# Editing a minibinder against a Weissella DUF722 protein

The target is the DUF722 domain-containing protein from Weissella.

Target sequence: MEDCGLADKVDKLLRNYFAGKIDKQIKAREMYLQFHREVDENIGGGRAQNKYNNAVESQMIKLETDYELNQLNHQKMIVEFWLSGIDKTLRAMLEMHYGKRMTWAQISMKLHYSETTLHLWKNEFKKSVEHYVDL

Starting binder: NFLEYFLRNGPVEYYKHLKEKMLPARDRGNDRIRRIAEAAERGEGVLERVARQTSEERAADAAAQ

Computed backbone of the complex, before any changes:
Amino acid sequence: MEDCGLADKVDKLLRNYFAGKIDKQIKAREMYLQFHREVDENIGGGRAQNKYNNAVESQMIKLETDYELNQLNHQKMIVEFWLSGIDKTLRAMLEMHYGKRMTWAQISMKLHYSETTLHLWKNEFKKSVEHYVDL
Amino acid sequence: NFLEYFLRNGPVEYYKHLKEKMLPARDRGNDRIRRIAEAAERGEGVLERVARQTSEERAADAAAQ
Repeated sequence: MEDCGLADKVDKLLRNYFAGKIDKQIKAREMYLQFHREVDENIGGGRAQNKYNNAVESQMIKLETDYELNQLNHQKMIVEFWLSGIDKTLRAMLEMHYGKRMTWAQISMKLHYSETTLHLWKNEFKKSVEHYVDL
Repeated sequence: NFLEYFLRNGPVEYYKHLKEKMLPARDRGNDRIRRIAEAAERGEGVLERVARQTSEERAADAAAQ
């Protein structure tokens, strides 16, 4: 029943990737985390340094281990890994659909494959990515 | 969970682990894609059989991981 919800999440990921939105989301999250950091990474004296060393270390650990930021980077890496190794026709199909927003019928006419074949290719790619991307 | 592995082990071990798991999986996926393309050239009956075979193989691969 909820399988369509998971498939929609993978479709959204692919659309975001080809539109460049993942990179914008990564940058926005990084900026948000910096804005909410304890700002006083002062290089000042020992007591202030000791106080902010613990807070800075804790904030730096939070930044380096921020779940949403690392999830975005992971998802981007997974998609790029699969795209770099797949057949050129399949990569073009995915770009046409998710990036250029072409319908499957339009892609079918352009590439000379049936929509059934295109959907089989799409599903193979989506299921492979889904397995690795922690959605 | 690959993200949890990354956070626990760092990027070097994460990338090594990812390659070991994903490289052969991608090769198998590419082979399934090629078999689907070839089946489509042969006819609807062959395509249906190959689509079923590749789906079952993908599910088995996922369960083994």

Every structure and binding verdict here comes from a computed prediction, not a measurement.

## 1. K21I

Q: What does K21I, in binder helix 2, do to the starting design?

A: Computed binding is essentially unchanged. Lys21 only grazes target Tyr132, and isoleucine finds no lasting contact, so this position seems peripheral. The starting design remains the parent, the best design so far.

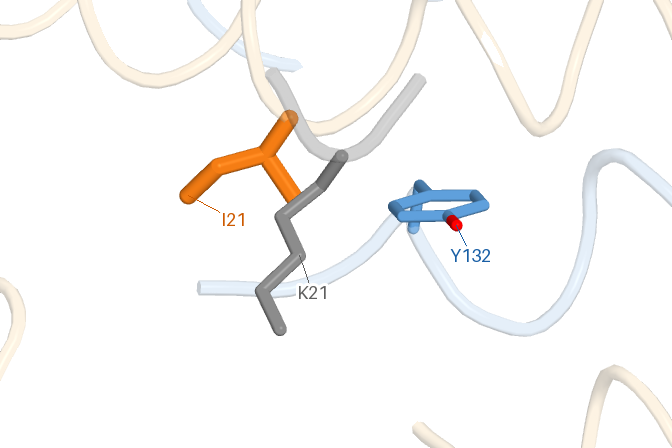
K21I beside target Tyr132, with the old side chain gray, the new one orange and target residues blue. Here and below, any dashes link polar atoms that lie close in one sampled model; the discussion ignores those that don't recur across predictions.

## 2. R26H/A37M

Q: How does R26H/A37M, also in helix 2, fare?

A: It is predicted to bind worse. His26 keeps arginine's hydrogen bond to the target Phe81 backbone but loses target Ser84 and Gly85. Met37 adds packing on target Asp87, Thr89 and Leu90. Histidine's shorter reach may be the cost, though neither edit is tested alone.

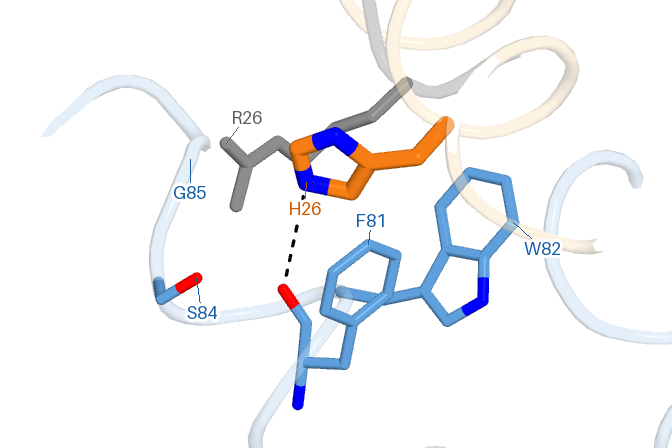
R26H with target Phe81, Trp82, Ser84 and Gly85.

## 3. A40L

Q: What happens when A40L enlarges a helix 2 side chain?

A: Computed binding goes down. Leucine rests against target Thr117 as alanine does, gaining no new partner. A small residue probably fits better opposite this polar threonine.

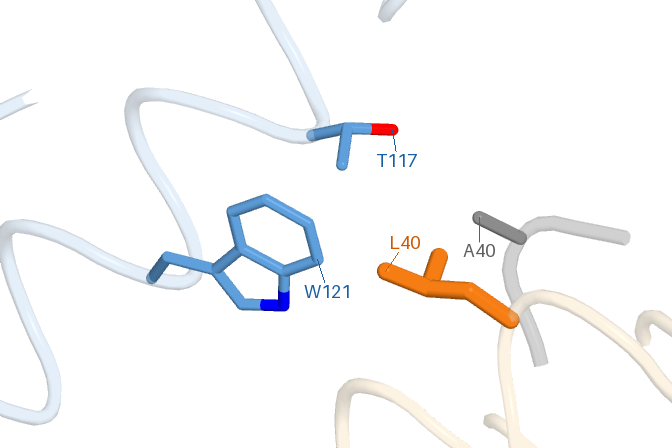
A40L with target Thr117 and Trp121.

## 4. N1Q/N30Q

Q: N1Q/N30Q lengthens amides at the N-terminus and in helix 2. What follows?

A: Predicted binding stays about level. Gln1 hydrogen-bonds to the target His131 backbone. Gln30 keeps asparagine's bond to the target Gly85 backbone and also reaches target Ser84 and Ile86. Helix 1 loses some packing, which may offset these gains.

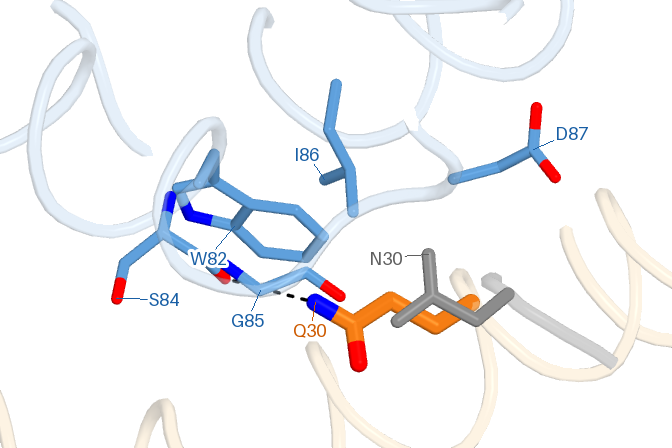
N30Q with target Trp82, Ser84, Gly85, Ile86 and Asp87.

## 5. R32A/A51T

Q: What is the effect of R32A/A51T, in helices 2 and 3?

A: The pair is predicted to diminish binding. Ala32 cannot form arginine's salt bridge to target Glu124, and the more polar Thr51 loses alanine's contact with target Leu120. Either loss could matter.

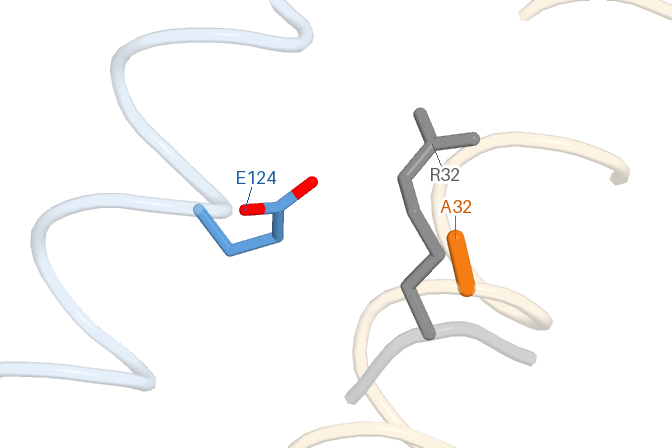
R32A with target Glu124.

## 6. Y14T/R26K

Q: How does Y14T/R26K, in helix 2, compare with the parent?

A: It is predicted to bind far worse, and cannot be placed reliably on the target. In the parent, Tyr14 hydrogen-bonds to target His74 and lies against target Met77, while Arg26 bonds to target Ser84 and the Phe81 backbone. Threonine lacks the ring and lysine the branched hydrogen-bonding head, so both anchors may suffer.

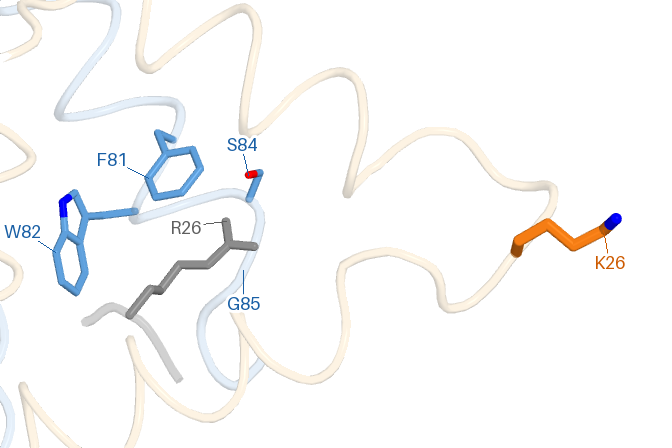
R26K laid onto the parent's pose, with target Phe81, Trp82, Ser84 and Gly85.

## 7. N1Q/E13P

Q: What comes of N1Q/E13P, which alters the N-terminus and puts proline in helix 2?

A: Computed binding hardly moves. Gln1 gives up a faint contact with target Asp134, and neither Glu13 nor Pro13 steadily engages the target. Proline may be tolerated because it sits early in the helix.

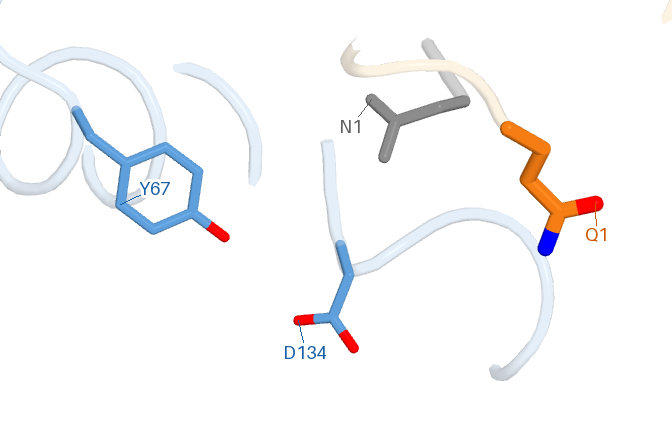
N1Q with target Tyr67 and Asp134.

## 8. R32E/E41D

Q: What does R32E/E41D do in helix 2?

A: It is computed to be unfavorable, and the binder shifts position. Glu32 puts a negative charge beside target Glu124, where arginine forms a salt bridge. Asp41, like the glutamate it replaces, only brushes target Tyr113. Repulsion is the likelier cause, although the edits are not separated.

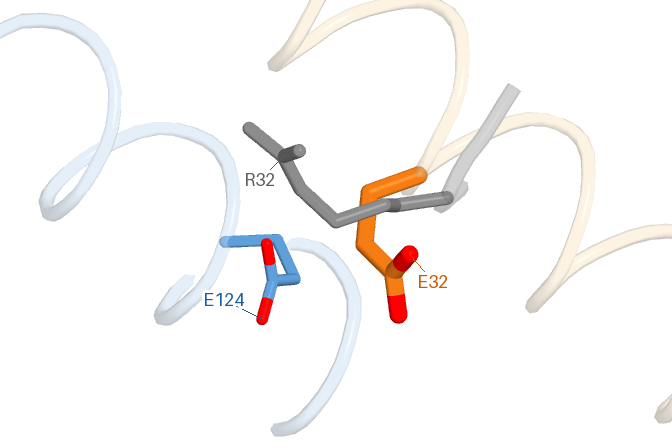
R32E with target Glu124.

## 9. A25L

Q: How does A25L, a larger hydrophobic residue in helix 2, fare?

A: This candidate is expected to be a weaker binder. Ala25 skims target Trp82 and Tyr132, whereas leucine packs against the tyrosine. That added contact does not explain the decline, but lost packing at binder Leu3 and Tyr14 hints that the bulk disturbs the fit.

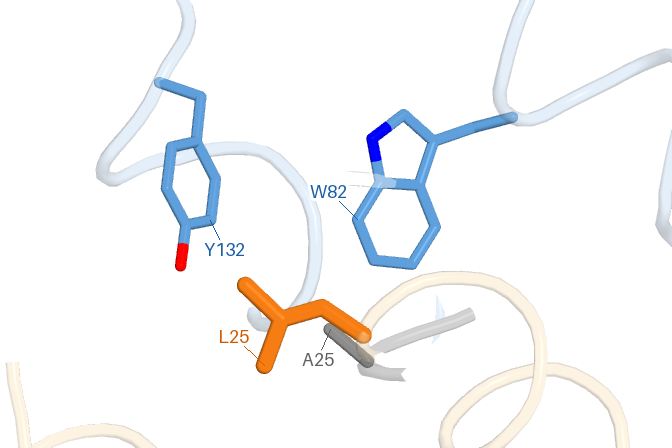
A25L with target Trp82 and Tyr132.

## 10. K19F/S55A

Q: What happens with K19F/S55A, in helices 2 and 3?

A: Computed binding goes up. Lys19 has no stable partner, but Phe19 meets target Phe81, pairing two aromatic rings. Binder position 55 makes no steady contact either way. The new packing is a plausible cause, though alanine may also stabilize helix 3. This candidate becomes the parent.

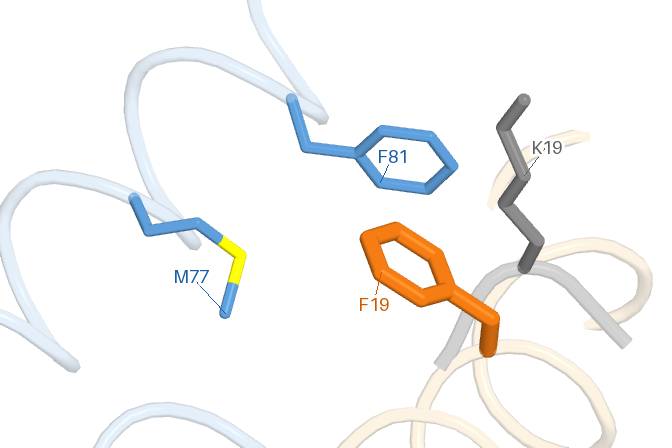
K19F with target Met77 and Phe81.

## 11. F2P

Q: What does F2P, in helix 1, do to this parent?

A: Predicted binding is about the same. Phe2 lies against target Tyr132 and Leu135, while proline only grazes the leucine. Binder Tyr15 picks up packing on target His74, and the Phe2 ring appears dispensable.

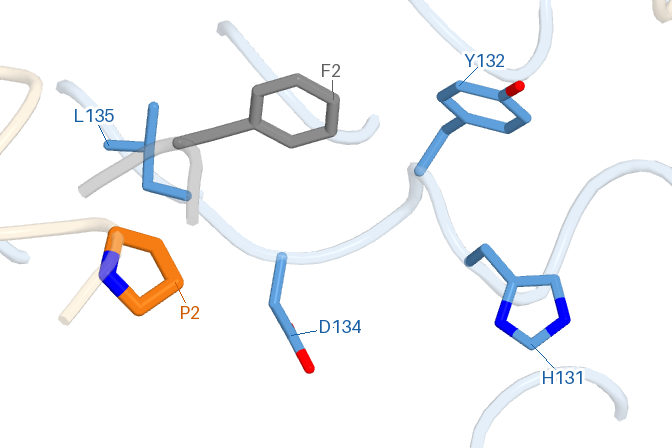
F2P with target His131, Tyr132, Asp134 and Leu135.

## 12. E41Q/L47K

Q: How does E41Q/L47K, in helices 2 and 3, turn out?

A: It is predicted to bind worse. Gln41 loses the hydrogen bond that Glu41 makes to target Tyr113 in this parent. Charged Lys47 gives up leucine's hydrophobic contact with target Leu120, and binder Ala51 loses the same partner. Both edits may contribute.

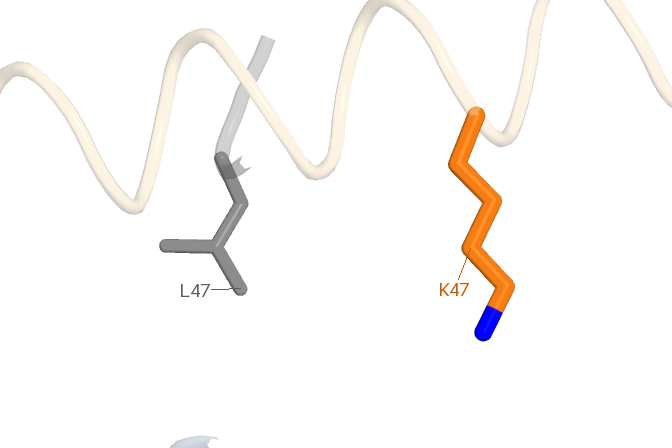
L47K, with the parent laid onto the new pose and no target residue close enough to draw.

## 13. L3E/R32M

Q: What is the effect of L3E/R32M, in helices 1 and 2?

A: Computed binding goes down sharply, leaving no trustworthy model of the complex. The parent's Leu3 nestles against target Tyr67 and Leu135, and its Arg32 pairs with target Glu124. Putting a charge on a hydrophobic patch while removing a salt bridge plausibly weakens both sites.

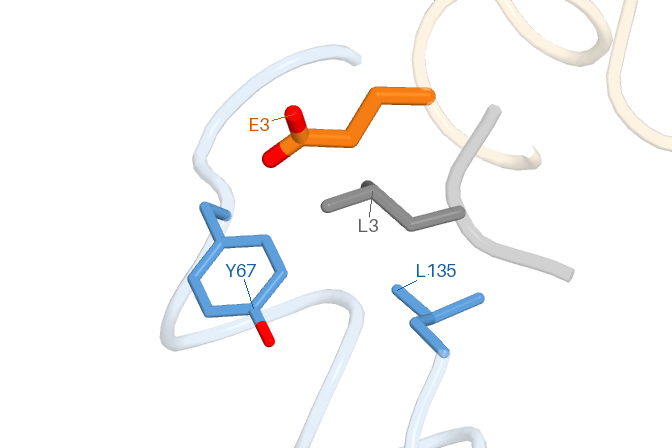
L3E laid onto the parent's pose, with target Tyr67 and Leu135.

## 14. E41Y

Q: E41Y puts an aromatic ring in helix 2. What follows?

A: The edit is computed to be unfavorable. Tyr41 keeps a hydrogen bond to target Tyr113 and adds packing against it, so the contacts do not explain this result.

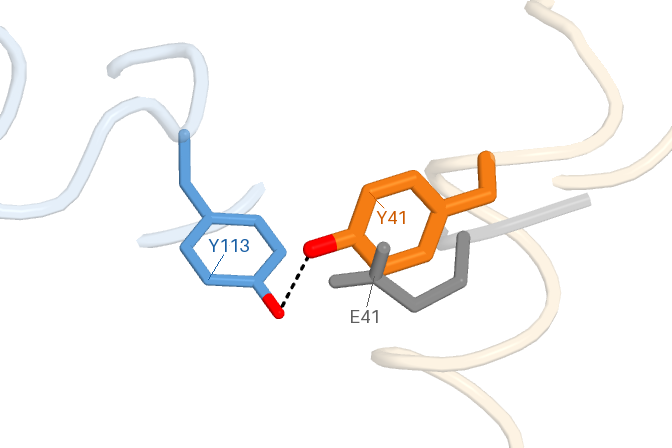
E41Y with target Tyr113.

## 15. G29L

Q: What happens when G29L adds a side chain in helix 2?

A: The edit is predicted to boost binding. Gly29 scarcely reaches target Ser128, whereas leucine settles among target Trp82, Glu124, Phe125 and Ser128. It probably fills a vacant, partly aromatic hollow, and leucine also favors helices more than glycine does. Binder Asn30 gains a hydrogen bond to the target Asp87 backbone, while binder Arg26 loses its bond to target Ser84. This candidate becomes the parent.

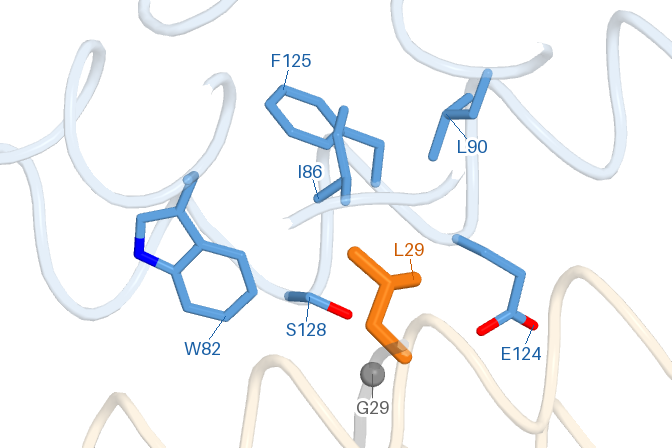
G29L with target Trp82, Ile86, Leu90, Glu124, Phe125 and Ser128.

## 16. F2P/T54V

Q: How does F2P/T54V, in helices 1 and 3, compare with this parent?

A: It is predicted to bind better, and both edits are kept. Pro2 drops phenylalanine's contacts with target His131, Tyr132 and Leu135, and Val54 loses threonine's hydrogen bond to target Glu124. These losses do not explain the gain. F2P alone makes little difference in candidate 11, which points toward T54V, but the parents differ, so the credit is uncertain.

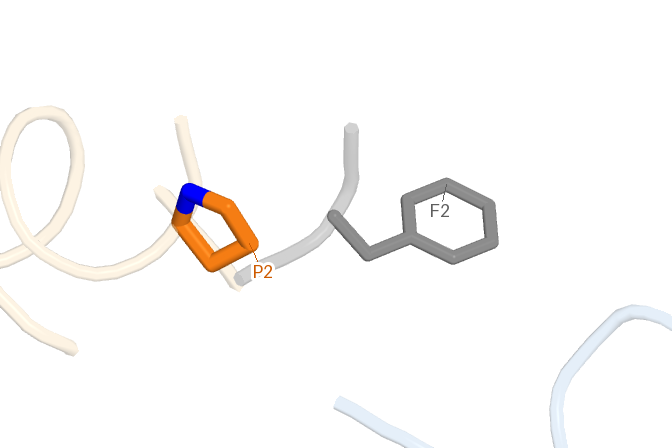
F2P, with the parent laid onto the new pose and no target residue near enough to show.

## What this target wants

The best design is candidate 16, carrying F2P/K19F/G29L/T54V/S55A. It is predicted to bind far better than the start, with a confidently modelled interface.

Final binder: NPLEYFLRNGPVEYYKHLFEKMLPARDRLNDRIRRIAEAAERGEGVLERVARQVAEERAADAAAQ

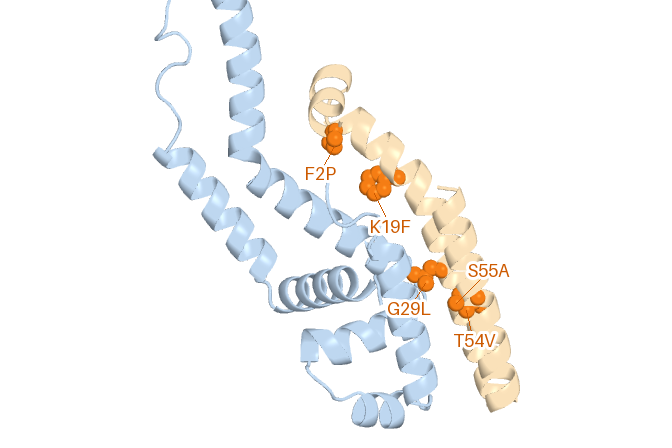
The final complex, with the target pale blue, the binder pale orange and side chains that differ from the start as orange spheres.

The predictions favor a long hydrophobic face on binder helix 2. Binder Phe19, Met22 and Leu23 gather around target Phe81, and binder Leu29 fits against target Trp82 and Phe125. At one end, binder Tyr14 and Tyr15 meet target His74. At the other, binder Ile33 and Ile36 cover target Trp121, while Leu47 and Ala51 of binder helix 3 offer nonpolar contact to target Leu120.

They also favor keeping the polar anchors: binder Arg26 and Asn30 hydrogen-bond to the target backbone, and binder Arg32 and Arg58 form salt bridges with target Glu124. Every candidate replacing Arg26 or Arg32 is predicted to bind worse, although each carries a second edit.

In the binder, the predictions argue against leucine in place of the small Ala25 or Ala40, tyrosine at position 41 and, less certainly, a charge at position 3 or 47 or an acid at position 32. Added bulk seems to pay where there is room for it, as at position 29, and extra contact alone does not ensure better computed binding.